# Mutations in an antibody Fv against an Okeania acyl carrier protein

The starting design was an antibody Fv that sat across the helices and a C-terminal loop of an acyl carrier protein from Okeania. All structures and binding outcomes were computed, and none were measured.

Target: MNEQRTEQYYELIDKLVKCPNGKEPDVLDENIELVDAGFVSVLMQVGQAQIHHGNQDGAKFLFHLARELAKQLGLYPDPEAATTPAH

Starting design: VH: QVQLVESGGGVVQPGRSLRLSCAASGFTFSKALMHWVRQAPGKGLEWVAVIIDVLDYKYSVDSVKGRFTISRDNSKNTLFLQMNSLRAEDTAVYYCAKFPLVNGSSDLDYVWGQGTTVTVSS VL: QSVLTQPPSVSAAPGQKVTISCSGSSSIMEVLYISWYQQLPGTAPKLLIYDNNKRASGIPDRFSGSKSGTSTTLGITGLQTGDEADYYCGTNDFAYLRRVFGGGTKLTVL

In silico complex, binder last:
């Protein structure tokens, strides 16, 4: 089950990497049930592996996507929402 | 052997500047994600800033934005924190640290320096 | 506001076991990689556990890490007086490529 979900995440990443520029939102919308915390984590892991293999541009794409999805999904507190002085 | 050694701490008046240095050895510095983490007296750990050269990325905690600048000199294996407009609340031990982006392959991917103390008082 | 919540303090007698929790409120906690640090008085933090449950070199096996759902725990068995320290959990924040630490737990060995 978890292995099956992980394969679905990799397949979605492959679709996003291969789709025409600007079609990523459509691919995500078609697979919205996979767009969750697990997907963000796998994007980051693949991006880290791309850095290790010397593919900086591929890694930047994956990290940008992961960061935007993490924000949209509300996975972390927004640090800019805290406007009070640090104490 | 992976090692981080901070320097440049001291006692300064509010509104003044300090520059912290961190000498790194035992790993490919230019590819590492480097961080500053601070700890005020009697308080917990507070992350301050990150620099990731391979991603052309820097980010810092809101309380220091516009005042602190993280930077590095890869030819000297040195990380810096330029601290301007210092305030009493910046008083802390400042640690240089190496952490992985996601997860490490070994404990060598999680390294702390010994810390350098910054005291901001009149 | 804190992504990671730890109890402020725990205590036990020498030879006993304690656990220290590190929990988050978000489903991201199920897939995060947690590290644990020991900070003895007046010293820098020292890595105990990385990748949720992997011990750093030289850390005795009486220190262990585990993760279940949105909660992780550091376990310490055979407590010694030298284990009195502050303990922090830490993880990454993928939205901002930064680190986040728990508030820390003070362990007292009575």
């Amino acid at each position: 089950m978890n292995e099956q979900r992980t394969e679905q995440y990799y397949e979605l990443i492959d679709k996003l990497v291969k789709c025409p520029n600007g079609k990523e939102p459509d691919v995500l919308d078609e697979n919205i049930e996979l767009v969750d915390a697990g997907f963000v984590s796998v994007l980051m892991q693949v991006g880290q592996a791309q850095i290790h293999h010397g593919n900086q541009d591929g890694a930047k794409f994956l990290f940008h996507l992961a960061r935007e999805l993490a924000k949209q999904l509300g996975l972390y507190p927004d640090p800019e929402a805290a406007t009070t002085p640090a104490h | 052997q992976v090692q981080l050694v901070e320097s440049g701490g001291g006692v300064v008046q509010p509104g003044r500047s300090l520059r912290l240095s961190c000498a790194a050895s035992g790993f490919t510095f230019s590819k590492a994600l480097m961080h500053w983490v601070r700890q005020a007296p009697g308080k917990g750990l507070e992350w301050v800033a990150v620099i990731i050269d391979v991603l052309d990325y820097k980010y810092s905690v809101d309380s220091v934005k516009g005042r602190f600048t993280i930077s590095r000199d890869n030819s000297k294996n040195t990380l810096f924190l330029q601290m301007n407009s210092l305030r009493a609340e910046d008083t802390a031990v400042y640690y240089c640290a190496k952490f992985p982006l996601v997860n490490g392959s070994s404990d060598l991917d999680y390294v702390w320096g010994q810390g350098t103390t910054v005291t901001v008082s009149s | 506001q804190s992504v990671l919540t730890q109890p402020p303090s725990v205590s036990a007698a020498p030879g006993q076991k304690v656990t220290i929790s590190c929990s988050g409120s978000s489903s991201i906690m199920e897939v995060l990689y947690i590290s644990w640090y020991q900070q003895l008085p007046g010293t820098a933090p020292k890595l105990l556990i990385y990748d949720n449950n992997k011990r750093a070199s030289g850390i005795p096996d009486r220190f262990s890490g585990s993760k279940s759902g949105t909660s992780t725990t550091l376990g310490i068995t055979g407590l010694q007086t030298g284990d009195e320290a502050d303990y922090y959990c830490g993880t990454n924040d993928f939205a901002y490529l930064r680190r986040v630490f728990g508030g820390g737990t003070k362990l007292t060995v009575l």

Numbering is sequential along each chain. Antibody residues are marked heavy or light, and unmarked residues belong to the target.

CDR-H3 lay against target Met44, Gln45, Gln48 and Phe63, and CDR-H2 against Gln56, Lys60, Phe63 and Arg67. CDR-L1 and CDR-L3 spanned the helix carrying Ala37 to Met44 and the loop around Tyr76.

## Heavy L108D/light S26M

Introducing heavy L108D/light S26M gave tighter predicted binding, and this variant became the current lead. In CDR-L1, light Ser26 had hydrogen-bonded to the Leu75 backbone, whereas methionine rested against Tyr76. Heavy position 108 had no lasting target contact in either form, and neither mutation's share of the gain was isolated.

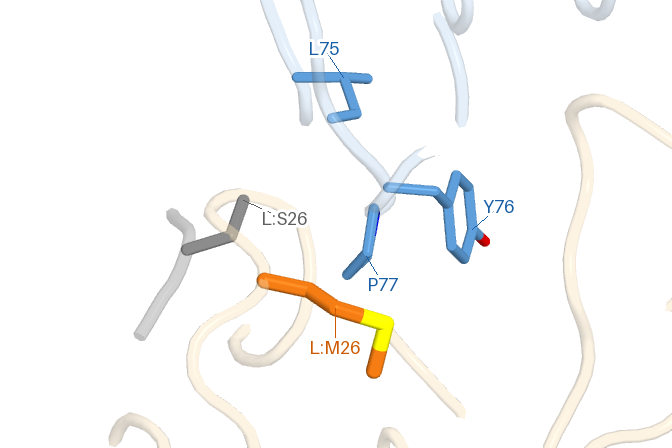
Light S26M beside target Leu75, Tyr76 and Pro77, with the old side chain gray, the new one orange and target residues blue. Dashes in these pictures mark polar contacts in a single prediction; the description keeps to bonds found in a majority of the models.

## Light V31R/Y33N

When light V31R/Y33N was applied, predicted binding weakened sharply, and the current lead was kept. Light Val31 had leaned on Ser41, and light Tyr33 had hydrogen-bonded to Gln45. The variant could not be placed reliably on the target, leaving its contacts unknown.

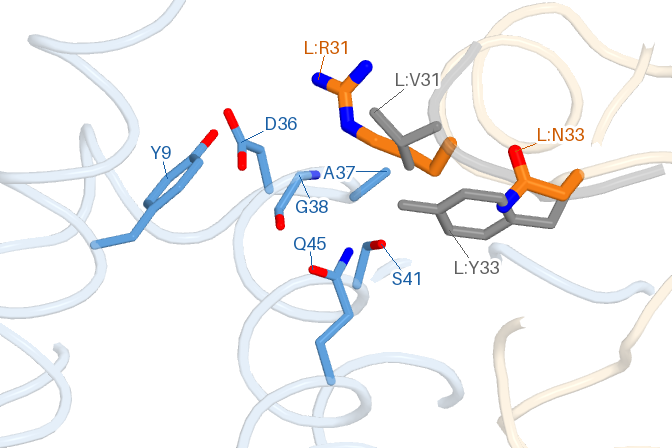
Light V31R/Y33N with target Ala37, Ser41, Gln45 and nearby residues.

## Heavy V54L/light M26S

Following heavy V54L/light M26S, the modelled complex was about as stable as the current lead, which was retained. Heavy Leu54 kept valine's contact with Ile51 but lost Gln56, while light Ser26 regained its bond to Leu75. Light Met26 therefore appeared dispensable, unless the two mutations offset each other.

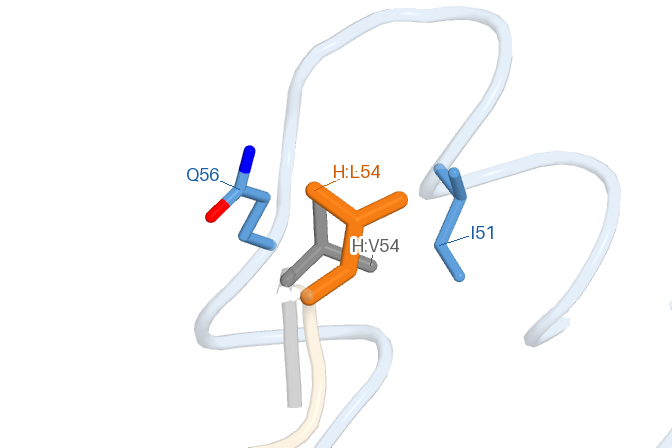
Heavy V54L with target Ile51 and Gln56.

## Heavy P100G/light R99W

With heavy P100G/light R99W, the predicted hold on the target loosened, and the pair was dropped. Heavy position 100 only grazed Gln48 before and after, and light position 99 stayed unengaged. Nearby, heavy Val102 stopped packing against Gln48, and light Asn92 lost its backbone bond to Tyr76. The effect may have been indirect, through loop shape or flexibility.

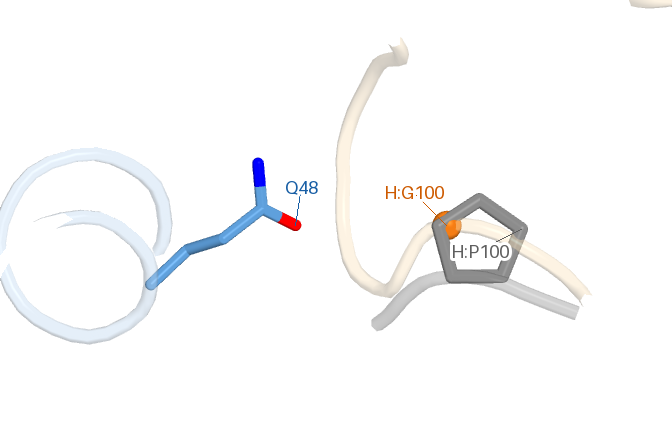
Heavy P100G with target Gln48.

## Light Y33I/F94Y

For light Y33I/F94Y, predicted binding became much better, making this variant the current lead. Light Ile33 gave up tyrosine's hydrogen bond and packing with Gln45. In CDR-L3, light Tyr94 kept phenylalanine's contacts with Met44 and Tyr76 and added Val40, while light Leu97 reached Met44. Fuller coverage of this hydrophobic patch may have outweighed the lost bond.

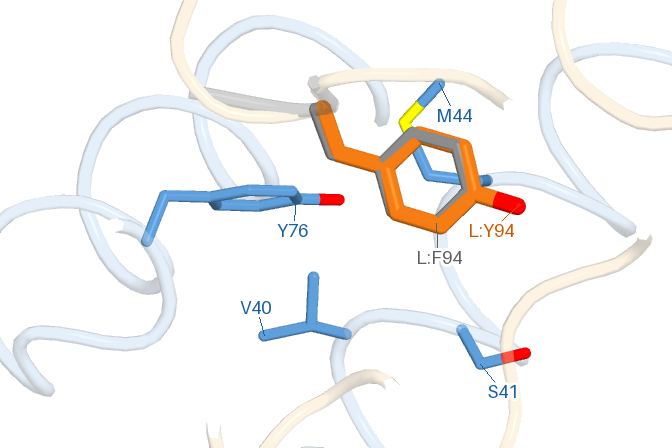
Light F94Y with target Val40, Ser41, Met44 and Tyr76.

## Heavy V102Q/light Y94I

The heavy V102Q/light Y94I variant was predicted to bind far less tightly than the current lead and was set aside. Heavy Gln102 gained a hydrogen bond to Ser41 but lost valine's packing against Gln45 and Gln48. Light Ile94 kept tyrosine's partners and added Ala66, although a branched side chain may fit them less well than a flat ring. Either mutation could have caused the loss.

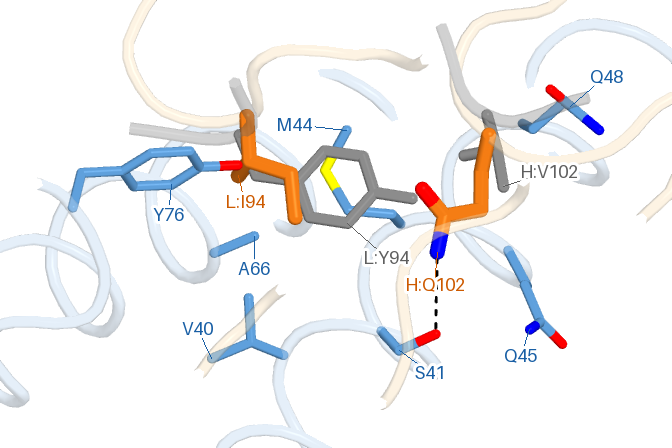
Heavy V102Q/light Y94I with target Val40, Ser41, Met44, Gln45, Gln48, Ala66 and Tyr76.

## Heavy D56W/light I28M

Introducing heavy D56W/light I28M gave much looser predicted binding, and neither mutation was kept. Heavy Asp56 had formed a salt bridge with Lys60, which tryptophan cannot make, and light Ile28 had nestled among Ala37, Leu75 and Tyr76. No dependable arrangement of the complex emerged to show what replaced these contacts.

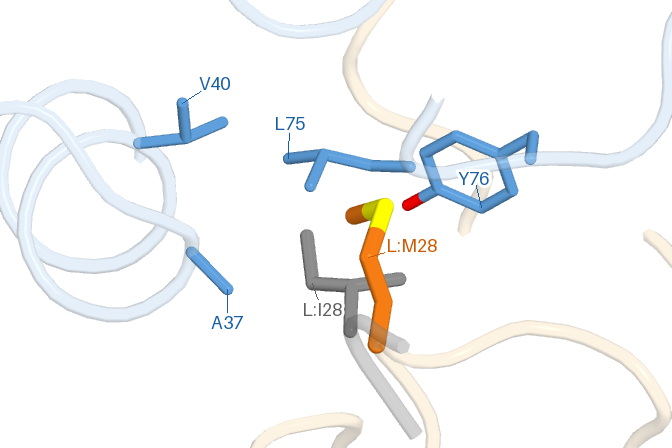
Light I28M laid onto the earlier design's pose, with target Ala37, Val40, Leu75 and Tyr76.

## Heavy L101P/light I33Y

When heavy L101P/light I33Y was applied, predicted binding strengthened, and the variant became the current lead. In CDR-H3, heavy Pro101 kept leucine's contact with Phe63 and added Gln48, possibly also stiffening the loop. The restored light Tyr33 merely brushed Gln45, without its earlier hydrogen bond. The gain belonged to the pair.

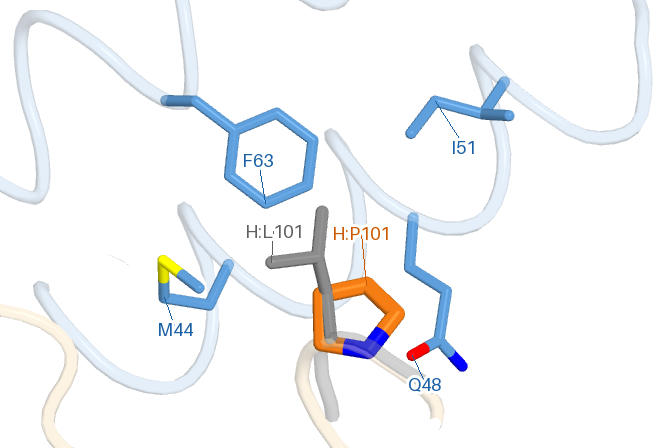
Heavy L101P with target Met44, Gln48, Ile51 and Phe63.

## Heavy V54I/Y59F

Following heavy V54I/Y59F, the modelled complex was about equally stable, so the current lead stood. Heavy Ile54, β-branched like valine, preserved the packing against Ile51 and Gln56 and the backbone bond to Gln56. Heavy Phe59 lost only tyrosine's marginal contacts with Pro79 and Glu80. Heavy Asp62 parted from Thr83 at no evident cost.

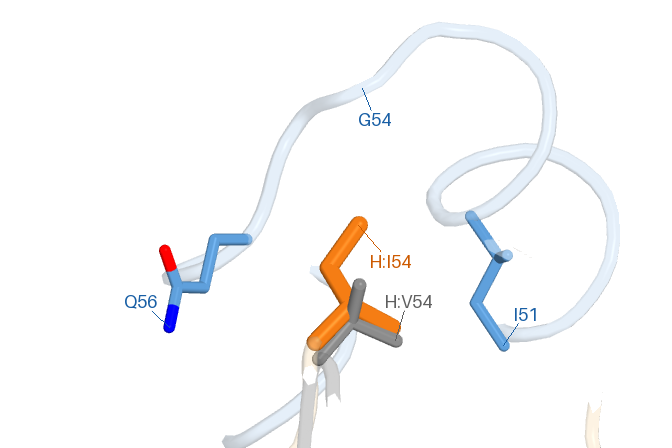
Heavy V54I with target Ile51, Gly54 and Gln56.

## Light I28M/R98F

With light I28M/R98F, the predicted hold loosened greatly, and the variant was discarded. Light Met28 lost isoleucine's contacts with Ala37 and Tyr76 and scarcely reached Leu75, suggesting that a flexible, unbranched chain filled this site poorly. Light Phe98 also lost arginine's packing against Pro79.

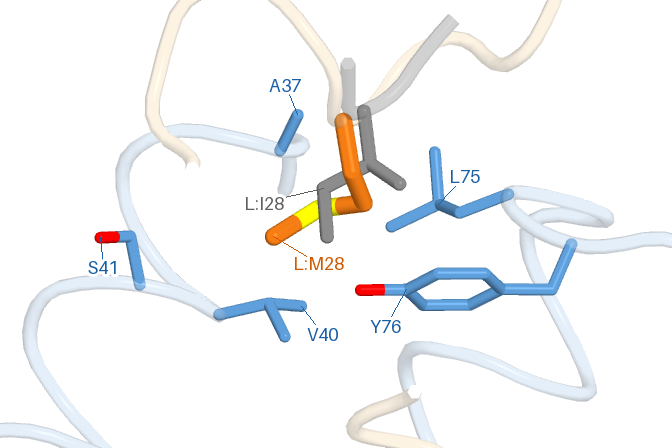
Light I28M with target Ala37, Val40, Ser41, Leu75 and Tyr76.

## Heavy V54L/light Y94F

For heavy V54L/light Y94F, predicted binding became much worse, leaving the current lead in place. Heavy Leu54 kept valine's contacts, whereas light Phe94 gained Ser41 but lost both packing and a backbone bond with Tyr76. Since heavy V54L had appeared in a neutral variant, light Y94F was the likelier cause. The tyrosine hydroxyl had no identified target partner, so its role remained unclear.

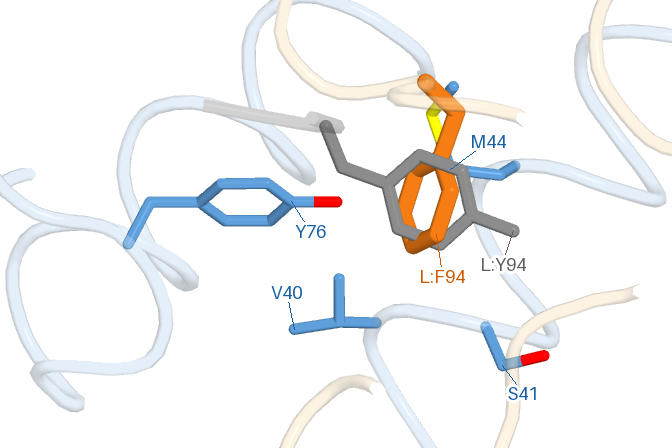
Light Y94F with target Val40, Ser41, Met44 and Tyr76.

## Light L32G/R98Q

The light L32G/R98Q variant was predicted to bind less tightly than the current lead and was not kept. Light Gly32 lost leucine's faint contact with Tyr76, and light Gln98 lost arginine's contact with Pro79. Light Met26 and light Ile28 also shed contacts, suggesting that glycine unsettled CDR-L1.

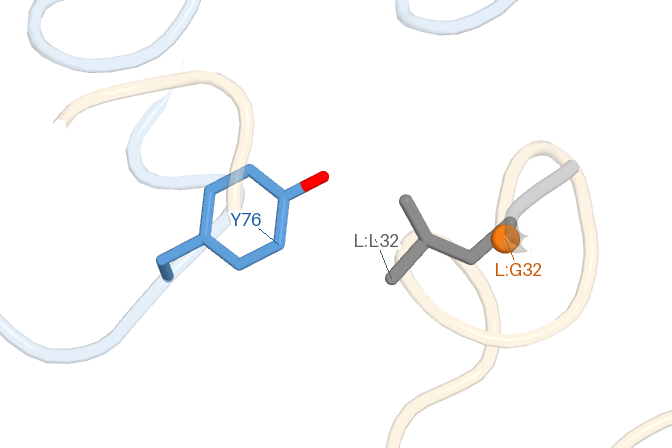
Light L32G with target Tyr76.

## Light V31W/A95W

Introducing light V31W/A95W gave looser predicted binding, and the current lead remained. Light Trp31 extended from Ser41 to Ala37 and Gly38. Where alanine had made only glancing contacts, light Trp95 pressed against Lys71, Tyr76 and Asp78, and its backbone bonded to Arg67. These additions did not explain the decline, although the extra bulk may have displaced light Tyr94, which lost Val40.

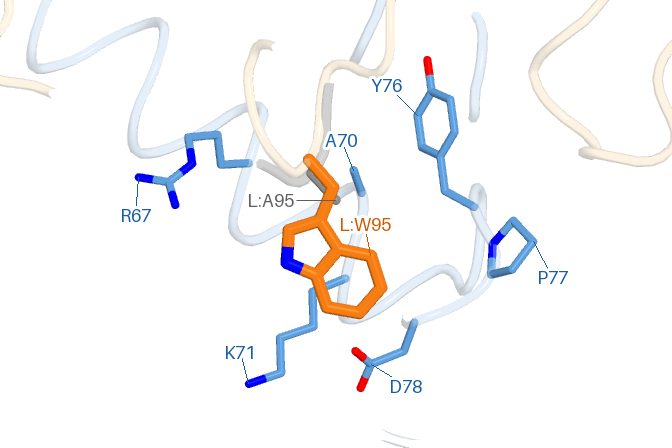
Light A95W with target Arg67, Ala70, Lys71, Tyr76, Pro77 and Asp78.

## Heavy K31N/D53A

When heavy K31N/D53A was applied, predicted binding weakened, and the pair was dropped. In CDR-H1, heavy Asn31 settled against Ile51, which lysine had only skimmed, while heavy Ala53 lost aspartate's slight contact with Gln56. These small local changes offered no clear explanation, though light Met26 also lost Tyr76 and light Ile28 lost Ala37.

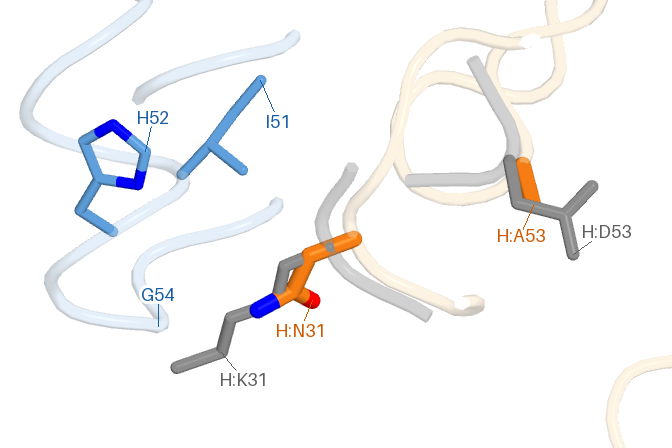
Heavy K31N/D53A with target Ile51, His52 and Gly54.

## Heavy K58E/P101L

Following heavy K58E/P101L, the modelled complex was about as stable as the current lead, which was retained. Heavy position 58 made no persistent target contact with either charge. Heavy Leu101 kept Phe63 but lost Gln48, suggesting that proline's extra contact mattered little or that its loss was offset.

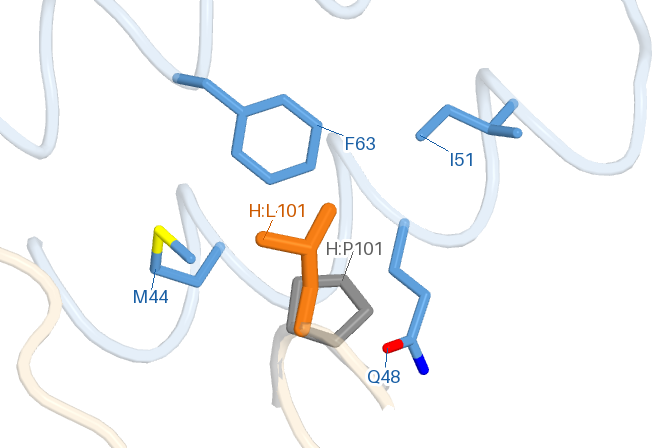
Heavy P101L with target Met44, Gln48, Ile51 and Phe63.

## Heavy N103G/light I28L

With heavy N103G/light I28L, the predicted hold loosened markedly, and the variant was rejected. Heavy Gly103 kept the backbone bond to Gln48 but lacked asparagine's side-chain bond to it. Light Leu28 retained Leu75 and Tyr76 but not Ala37, so it no longer linked loop to helix. Both losses plausibly contributed.

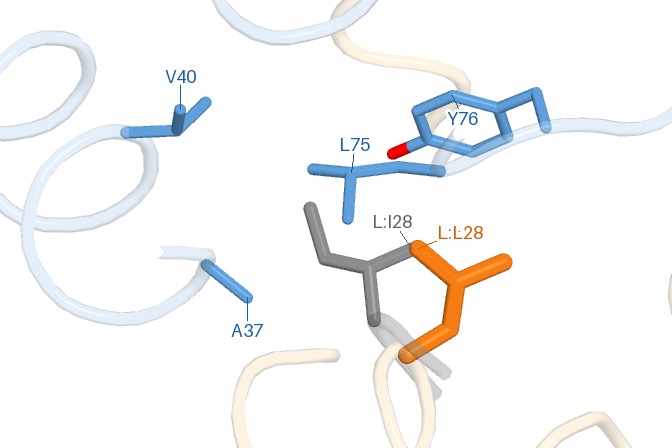
Light I28L with target Ala37, Val40, Leu75 and Tyr76.

## Heavy L55I/light L97W

For heavy L55I/light L97W, predicted binding became far worse, and neither mutation was carried forward. Heavy Ile55 held Lys60 and Phe63 but lost leucine's contact with Ala59. Light Trp97 met Met44, Phe63 and Arg67, as leucine had. The contacts did not account for so large a drop, though crowding around Phe63 was possible.

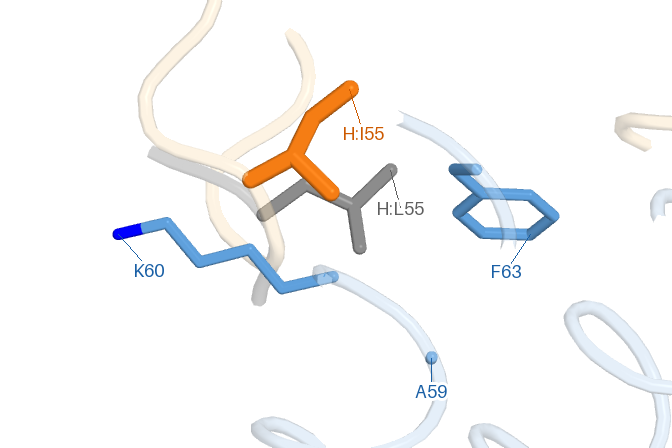
Heavy L55I with target Ala59, Lys60 and Phe63.

## Heavy P101N/light S27T

The heavy P101N/light S27T variant was predicted to bind less tightly than the current lead and was set aside. Heavy Asn101 traded proline's packing against Gln48 for a backbone bond and stayed against Phe63, where a polar amide may be less suitable than proline or leucine. Light Thr27 brushed Ala37 and Leu75, whereas serine had made no lasting contact.

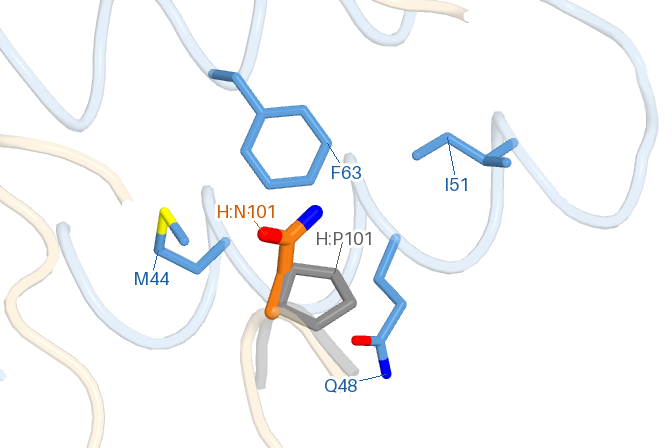
Heavy P101N with target Met44, Gln48, Ile51 and Phe63.

## The final design

The best design carried heavy L101P/L108D and light S26M/F94Y. It had a confidently modelled interface and was predicted to bind far better than the starting design.

Final design: VH: QVQLVESGGGVVQPGRSLRLSCAASGFTFSKALMHWVRQAPGKGLEWVAVIIDVLDYKYSVDSVKGRFTISRDNSKNTLFLQMNSLRAEDTAVYYCAKFPPVNGSSDDDYVWGQGTTVTVSS VL: QSVLTQPPSVSAAPGQKVTISCSGSMSIMEVLYISWYQQLPGTAPKLLIYDNNKRASGIPDRFSGSKSGTSTTLGITGLQTGDEADYYCGTNDYAYLRRVFGGGTKLTVL

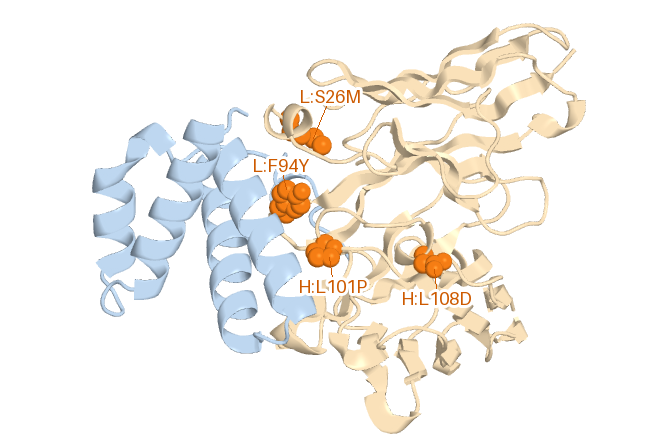
The whole final complex, with the target pale blue, the binder pale orange and side chains that differ from the start as orange spheres.

## What the predictions favored

The predictions favored close hydrophobic packing between target Ala37, Val40 and Met44 and the Leu75–Tyr76 loop. The preferred residues there were an aromatic tyrosine at light 94 and a β-branched isoleucine at light 28. Every variant that replaced either fared much worse, although each also carried a second mutation.

Around target Gln48 and Phe63, the favored designs offered nonpolar proline or leucine at heavy 101, compact heavy Val102, the hydrogen-bonding amide of heavy Asn103, and leucines at heavy 55 and light 97. They also kept acidic heavy Asp56 opposite Lys60 and light Arg98 against Pro79. Heavy position 54 was more tolerant, appearing to accept valine, isoleucine or leucine.

The predictions disfavored variants that put glycine or tryptophan into the binding loops, or polar amides at heavy 101 or 102. Extra contacts alone did not improve predicted binding, and a good fit to the nonpolar surfaces, with the hydrogen bonds to Gln48 and Tyr76 intact, appeared to matter more.